Researcher: The target is a Cyanovirin-N domain-containing protein: MRFASFALALAGSAGVAVADCSSYTAYPDDGEIALYRNYNCHGKYSNVGAMNTCVSKVDFDACSAITRKGVTCDIYKSNDCDGGYIATIDSDGYRYFCGWVVDTVKSVRCRSA

The starting minibinder is: NPEIIPDPHFEKLTLSQLIRAYEKVQERLAKVPPSDEQEIADLRQLLAELEIAIAIKEREEAERNQ

Structure prediction before any mutation:
């Protein structure tokens, strides 16, 4: 009988980019950001298209997020992308940003990365 | 446990922010129903990442004071 001991060693690969989320409730559409209620892109989700504009009244409690490739978004606690900066999200994702900042995303502005 | 690599975004947080996040995640984990296995696994992984991030930040602050 063989014991399954799983020791993961990430030797010699410090420069390799790895997507932050291991799975997704749903993946964002082209040109968009997905906001997720839970850690690691899990839970209820909201897809927001905000390329080159500020989208207000998002009103989504989010803990994680990811964008489609080529999209970078700033997310805010204010309604007009002018205050309460929370985080910048790109296609590598952001697995956890709630718990020390107000969780409600009110507005989003995105740009081509 | 030595193979856990914290989310790179945690490097931008202060020690106080990391400790507060750790405490809040512990509070959440205590309230998650036992049947929600995915959320329990997620929160345990997050705690492990935060523990490492806190240790790194504590070492950096101690070295800065020398």
């Amino acid at each position: 009988m063989r014991f399954a001991s799983f020791a993961l060693a990430l030797a010699g690969s410090a420069g390799v980019a790895v997507a932050d989320c291991s799975s997704y409730t749903a993946y964002p559409d082209d040109g968009e950001i997905a906001l997720y209620r839970n850690y690691n892109c899990h839970g209820k989700y909201s897809n927001v298209g905000a390329m080159n504009t500020c989208v207000s009244k998002v009103d989504f409690d989010a803990c994680s997020a990811i964008t489609r490739k080529g999209v970078t978004c700033d997310i805010y606690k204010s309604n007009d992308c002018d205050g309460g900066y929370i985080a910048t999200i790109d296609s590598d994702g952001y697995r956890y940003f709630c718990g020390w900042v107000v969780d409600t995303v009110k507005s989003v502005r995105c740009r081509s990365a | 446990n030595p193979e856990i690599i914290p989310d790179p975004h945690f490097e931008k947080l202060t020690l106080s922010q990391l400790i507060r996040a750790y405490e809040k995640v512990q509070e959440r984990l205590a309230k998650v129903p036992p049947s929600d296995e995915q959320e329990i696994a997620d929160l345990r992984q997050l705690l492990a990442e935060l523990e490492i991030a806190i240790a790194i930040k504590e070492r950096e602050e101690a070295e800065r004071n020398q």

Modeller: All structures and binding outcomes here are predictions drawn from a computed interface, not measurements.

Researcher: Would p.Asp7Glu + p.Asp42Trp help or hurt the interaction?

Modeller: Hurt, by prediction. The binder's loop residue Asp7 forms a salt bridge and backbone hydrogen bond with target Arg95. Its Asp42, in helix 3, rests on target Tyr39 and hydrogen-bonds to target His42. The variant has no reliable placement, but either longer side chain might disturb these short-range contacts.

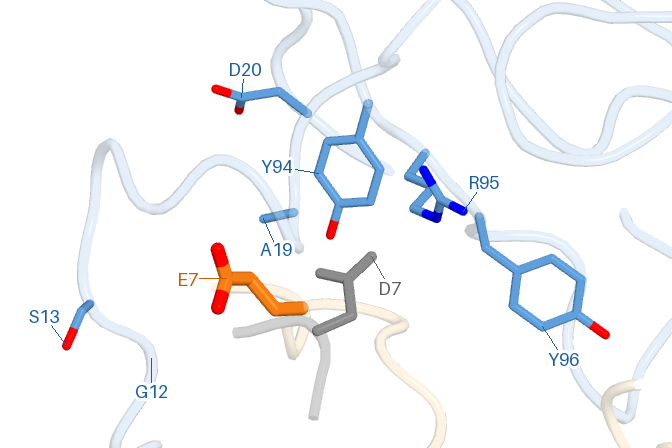
The p.Asp7Glu site near target Asp20 and Arg95, with the old side chain gray, the new one orange and target residues blue. Dashes in these pictures mark polar contacts in a single prediction; the description keeps to bonds found in a majority of the models.

Researcher: Tag p.Arg28Gln + p.Glu49Tyr as better, worse or a tie.

Modeller: Worse, as modelled. The binder's Arg28, in helix 2, pairs with target Asp103, while its Glu49, in helix 3, pairs with target Arg95 and hydrogen-bonds to target Tyr39. The new arrangement is uncertain, but neutral replacements cannot keep either salt bridge.

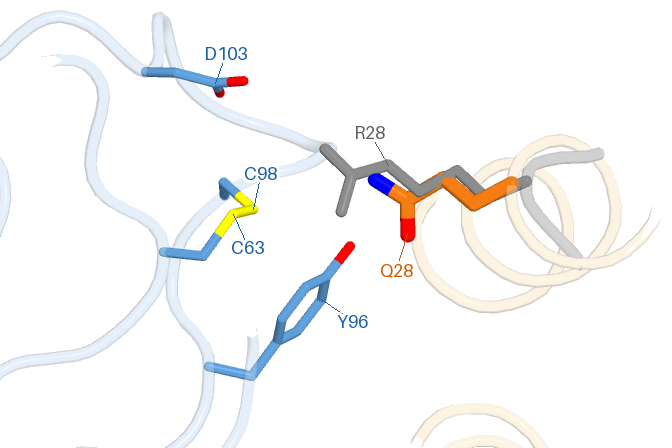
The p.Arg28Gln site with target Tyr96, Cys98 and Asp103.

Researcher: Should p.His9Asp + p.Gln45Trp go into affinity maturation?

Modeller: No, the pair is predicted to undermine binding. Binder His9, in helix 1, lies against target Tyr94, and binder Gln45 grazes target Tyr39. No trustworthy complex emerges. Aspartate may cover the Tyr94 ring poorly, or tryptophan may crowd the interface edge.

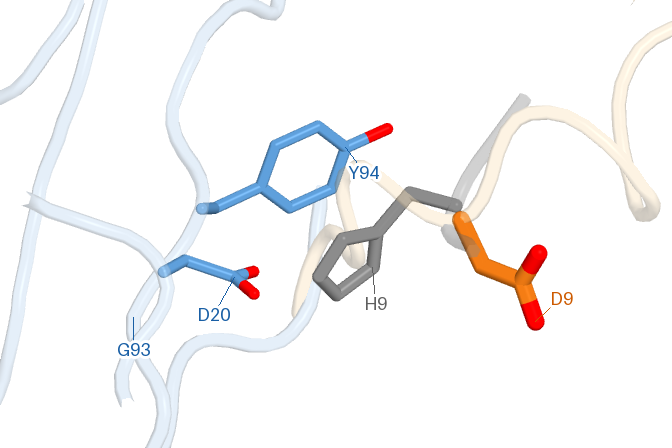
The p.His9Asp site with target Asp20, Gly93 and Tyr94.

Researcher: Is it true that p.Ile5Tyr + p.Leu46Ser would leave binding unaffected?

Modeller: No, predicted binding drops. Binder Ile5 only brushes target Arg95, but binder Leu46, in helix 3, nestles against target Tyr39 and Tyr96. Small, polar serine would plausibly leave those rings uncovered, though the pose is unresolved and either mutation could contribute.

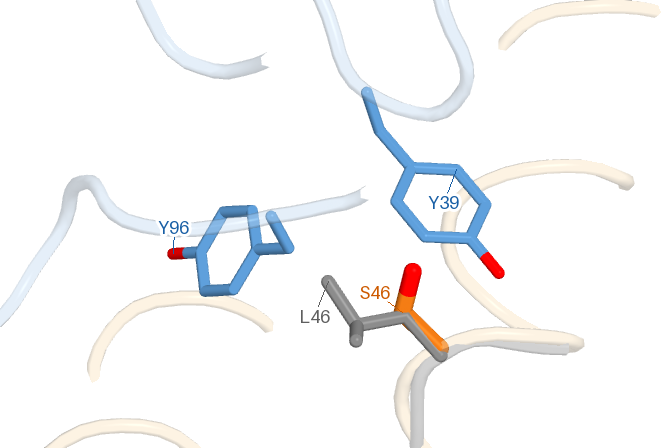
The p.Leu46Ser site with target Tyr39 and Tyr96.

Researcher: Where does p.Asp7Lys + p.Asp42Glu stand against the best design so far?

Modeller: Behind it in the predictions, with no dependable structure. Lysine would relieve binder Asp7's closeness to the like-charged target Asp20, but put a positive charge beside target Arg95. Glutamate keeps binder Asp42's charge but may overreach its hydrogen bond to target His42.

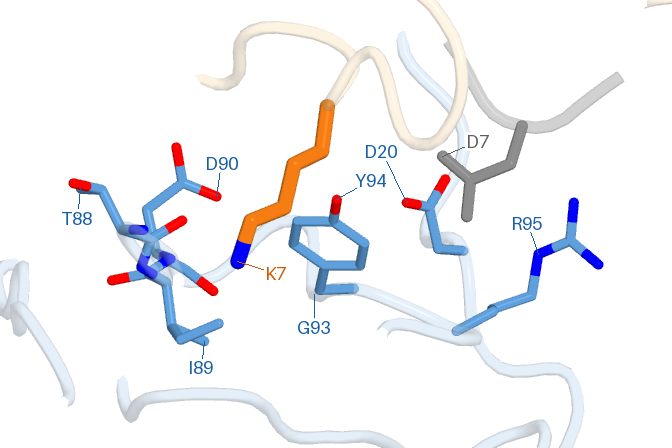
The p.Asp7Lys site with target Asp20, Tyr94 and Arg95.

Researcher: Does p.Phe10Leu + p.Val32Leu improve recognition of the target?

Modeller: No, predicted recognition is about the same. Binder Phe10 only skims target Tyr96 and Trp100, and binder Val32, in a loop, has no lasting contact. Conservative swaps there might matter little, although the variant's placement is doubtful. The starting design stays.

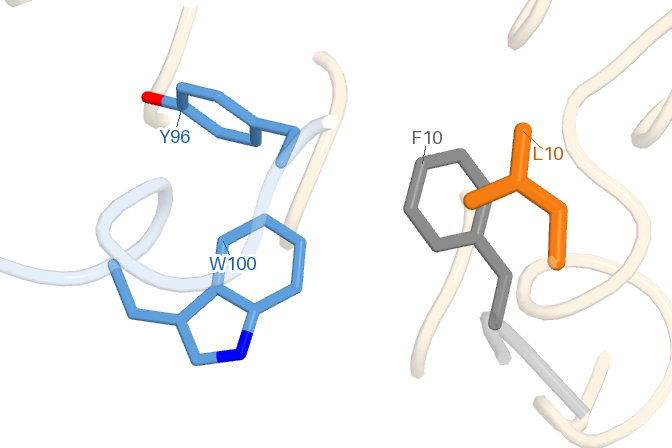
The p.Phe10Leu site with target Tyr96 and Trp100.

Researcher: Would p.Glu39His + p.Glu49Gln help or hurt?

Modeller: The prediction is that they hurt. Binder Glu39 hardly reaches target Asn38. At binder position 49, glutamine keeps glutamate's shape but lacks the charge that pairs with target Arg95. That is a plausible cause, without a credible pose to confirm it.

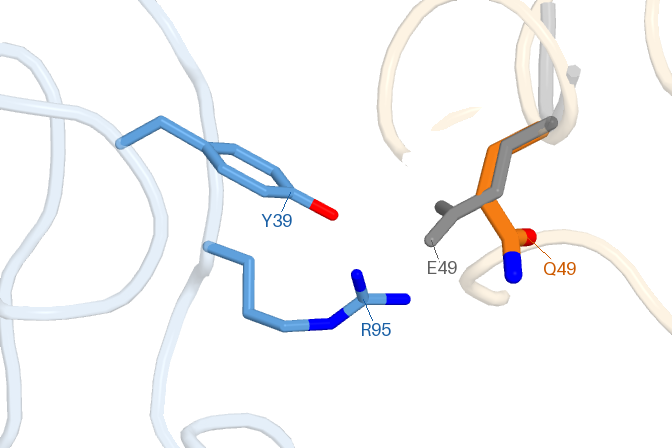
The p.Glu49Gln site with target Tyr39 and Arg95.

Researcher: Better, worse or a tie for p.Glu39Ser + p.Leu43Thr?

Modeller: Far better, as computed, and this becomes the best design so far. In binder helix 3, Ser39 grazes target Asn38 as glutamate did, and Thr43 brushes target Tyr39, where leucine had no stable contact.

The larger change is that the binder shifts. Its Asp7 settles on target Tyr96, clear of target Asp20, and its Asp42 gains a hydrogen bond to target Asn40. Binder Val25 moves from Tyr96 to target Trp100, which binder Leu13 leaves. Smaller side chains may permit this reseating, but neither mutation can be credited alone.

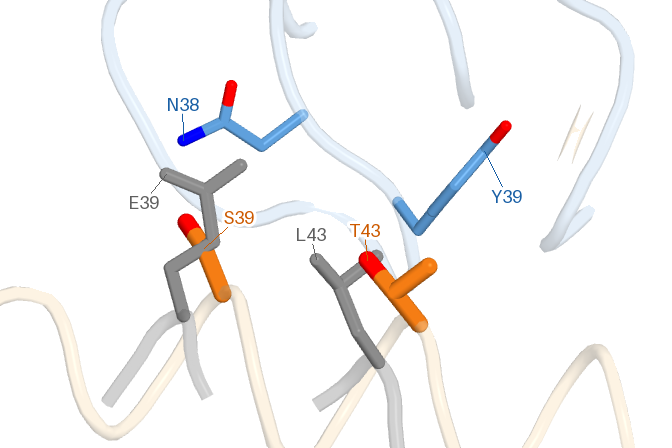
The p.Glu39Ser + p.Leu43Thr sites with target Asn38 and Tyr39.

Researcher: Should p.His9Arg + p.Ala21Val go into affinity maturation?

Modeller: No, modelled binding is much weaker, and no convincing complex forms. Arginine replaces the binder ring that lies on target Tyr94. Binder Ala21, in helix 2, already touches target Trp100, so branched valine may not fit.

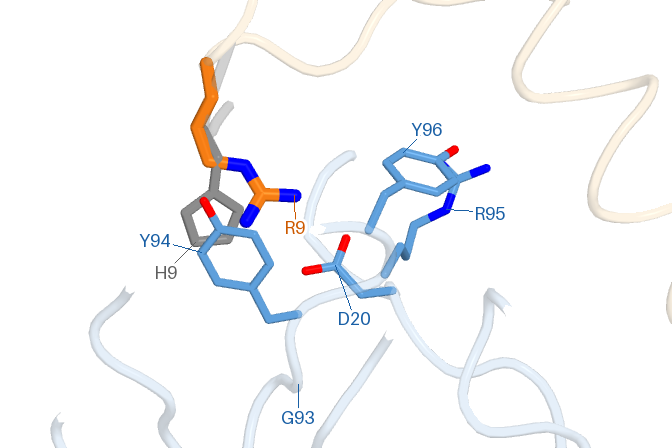
The p.His9Arg site with target Asp20, Tyr94 and Arg95.

Researcher: Would p.Lys24Asn + p.Val25Trp leave binding unaffected?

Modeller: No, it is predicted to fall sharply. In binder helix 2, Lys24 lies along target Gly99 and Val25 against target Trp100. The new geometry is unclear, but asparagine may be too short and tryptophan too bulky.

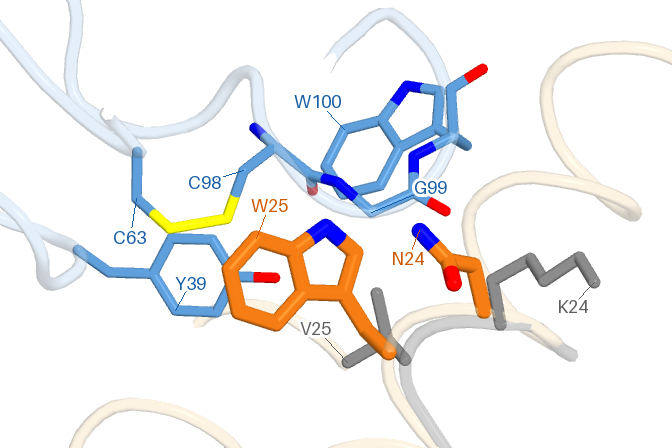
The p.Val25Trp + p.Lys24Asn sites with target Cys98, Gly99 and Trp100.

Researcher: Where does p.Glu3Met + p.Ala21Gly stand?

Modeller: Ahead in the predictions, so both mutations carry forward. Binder position 3 stays off the target. Binder Gly21 touches target Trp100 more lightly than alanine did, while binder Leu50 gains contact with that ring and binder Lys24 leaves target Gly99. Removing a methyl group may make room for Trp100, which would also fit the valine result, though glycine is not tested alone.

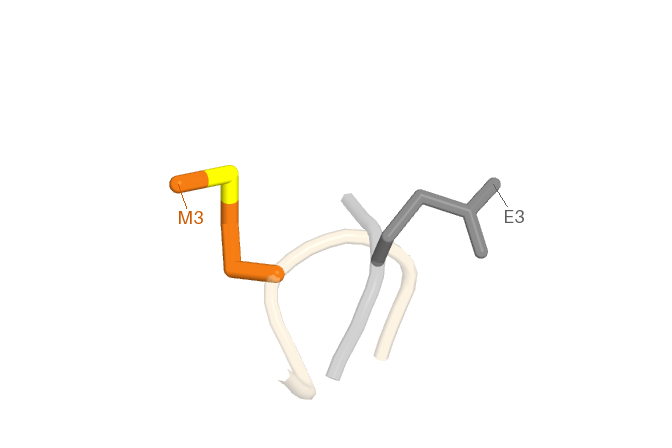
The p.Glu3Met site, with no target residue near enough to draw.

Researcher: Does p.His9Phe + p.Gln38Glu improve recognition?

Modeller: No, computed recognition worsens greatly. Binder Phe9 loses histidine's contact with target Tyr94, while binder Glu38 still rests on target His42. The binder shifts, bringing its Arg28 onto target Cys98 and its Ser39 into a hydrogen bond with target Asn38, apparently without compensating. An aromatic ring alone may not suffice at binder position 9.

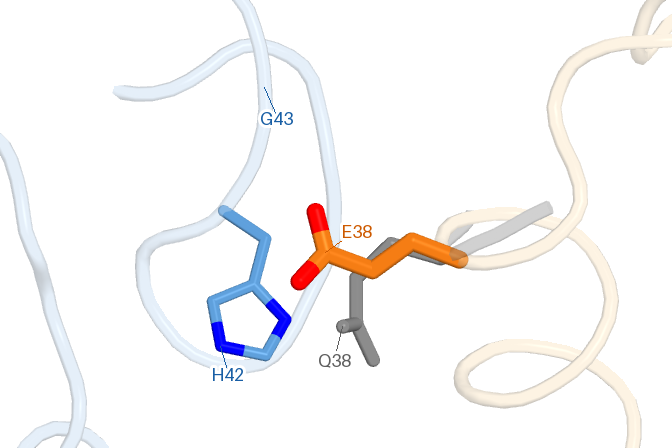
The p.Gln38Glu site with target His42 and Gly43.

Researcher: Would p.Lys12Gln + p.Glu49Tyr help or hurt?

Modeller: Hurt, according to the model. Binder position 12 stays out of contact. Binder Glu49 by now pairs with target Arg95 and both touches and hydrogen-bonds to target Tyr96, and tyrosine keeps only the packing. The pose shifts and binder Gln45 gains hydrogen bonds to target Asn40 and Tyr96, but these seem not to replace the lost charge pairing.

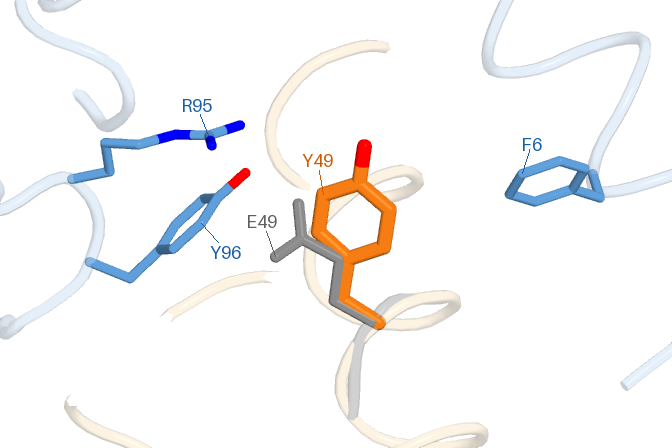
The p.Glu49Tyr site with target Arg95 and Tyr96.

Researcher: How would you tag p.Asp7Ala + p.Glu49Ala?

Modeller: Far worse, by prediction. Neither alanine holds the target, so binder Asp7's contact with target Tyr96 goes, along with Glu49's links to target Arg95 and Tyr96. As the binder moves, its Phe10 leaves Tyr96 and its Lys24 leaves target Trp100. New hydrogen bonds from binder Ser39 and Gln45 appear to be poor substitutes.

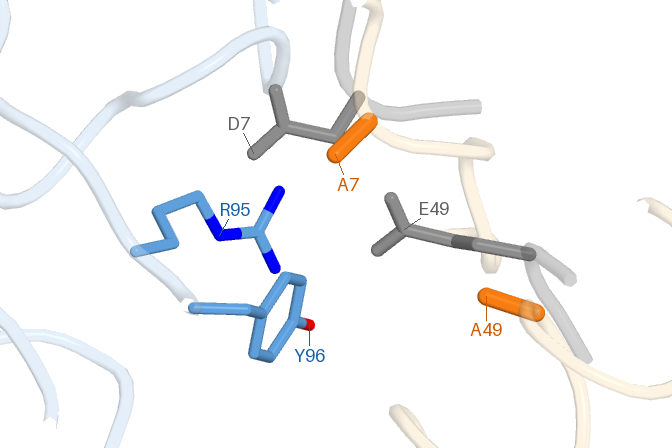
The p.Glu49Ala + p.Asp7Ala sites with target Arg95 and Tyr96.

Researcher: Should p.Lys24Ala + p.Asp42Val go into affinity maturation?

Modeller: No, they are expected to weaken binding severely, and the pose is unreliable. Alanine lacks the long chain that binder Lys24 lays on target Trp100. Valine's side chain cannot make binder Asp42's hydrogen bonds to target Asn40 and His42.

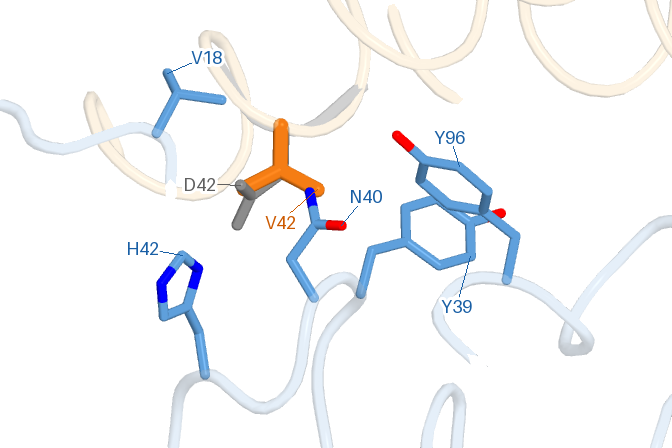
The p.Asp42Val site with target Tyr39, Asn40 and His42.

Researcher: Would p.Val25Phe + p.Glu37Arg leave binding unaffected?

Modeller: No, predicted binding drops steeply, with no secure placement. Binder Glu37 has no regular target partner, whereas binder Val25 sits against target Trp100. Like tryptophan earlier, phenylalanine may overfill that space, though the charge reversal could also matter.

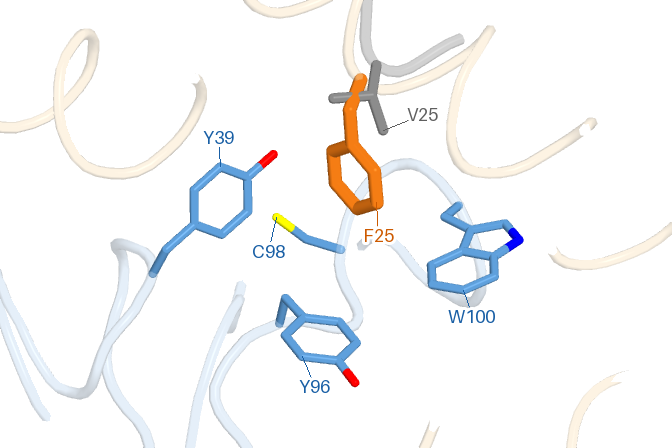
The p.Val25Phe site with target Tyr39, Tyr96 and Trp100.

Researcher: Where does p.Met3Glu + p.Glu23Tyr stand?

Modeller: Ahead, as computed, and both are kept. Binder position 3 regains its original glutamate, and Tyr23 enters helix 2. The pose shifts, but neither position holds the target before or after, so the contacts do not explain the gain.

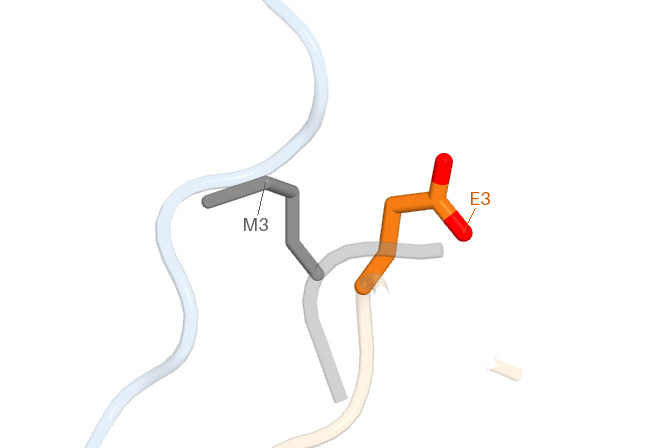
The p.Met3Glu site, with no target residue near enough to draw.

Researcher: Does p.Leu13Phe + p.Gln17Glu improve recognition?

Modeller: No, predicted recognition worsens. The binder's loop residue Leu13 is back against target Trp100, and phenylalanine keeps that contact. Binder position 17 stays off the target, and binder Asp42 gains contact with target Tyr39. Nothing here clearly accounts for the decline.

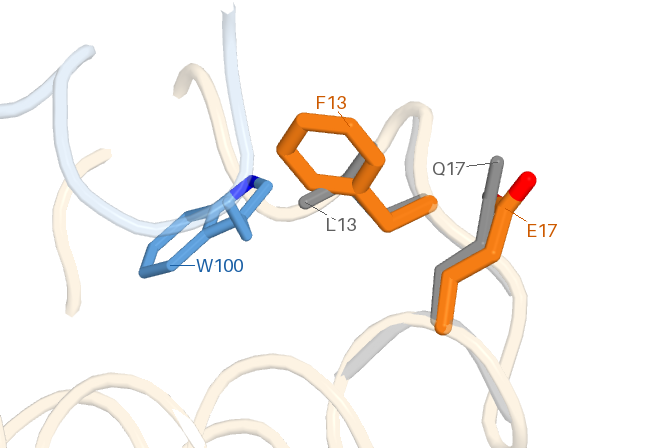
The p.Leu13Phe + p.Gln17Glu sites with target Trp100.

Researcher: Which design is best overall?

Modeller: The one carrying p.Ala21Gly + p.Glu23Tyr + p.Glu39Ser + p.Leu43Thr. It is predicted to bind far better than the start, with a confidently modelled interface: NPEIIPDPHFEKLTLSQLIRGYYKVQERLAKVPPSDEQSIADTRQLLAELEIAIAIKEREEAERNQ

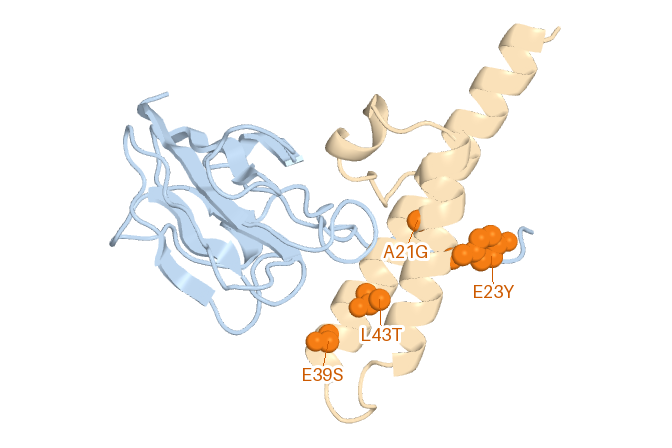
The final complex, target pale blue and binder pale orange, with side chains that differ from the start as orange spheres.

Researcher: What does this target want from a binder?

Modeller: The predictions favor snug, largely nonpolar cover for its aromatic loop residues. Target Trp100 is met by binder Phe10, Leu13, Val25, Leu46, Leu50 and the long chain of Lys24. Target Tyr96 meets binder Asp7, Phe10 and Leu46, and Leu46 also reaches target Tyr39.

Around these, they favor specific polar partners on the binder: Glu49 for target Arg95 and Tyr96, Asp42 for target Asn40 and His42, and Arg28 to hydrogen-bond with target Tyr39. Binder His9 rests on target Tyr94, and binder Gln38 on target His42. Small residues at binder positions 21, 39 and 43 accompany gains, perhaps by letting the surfaces settle together.

They argue against large aromatics at binder position 25, shortening Lys24 or Leu46, neutralizing Glu49, and replacing Asp7, His9 or Asp42. Every mutation comes paired with another, so these preferences for single positions remain inferences.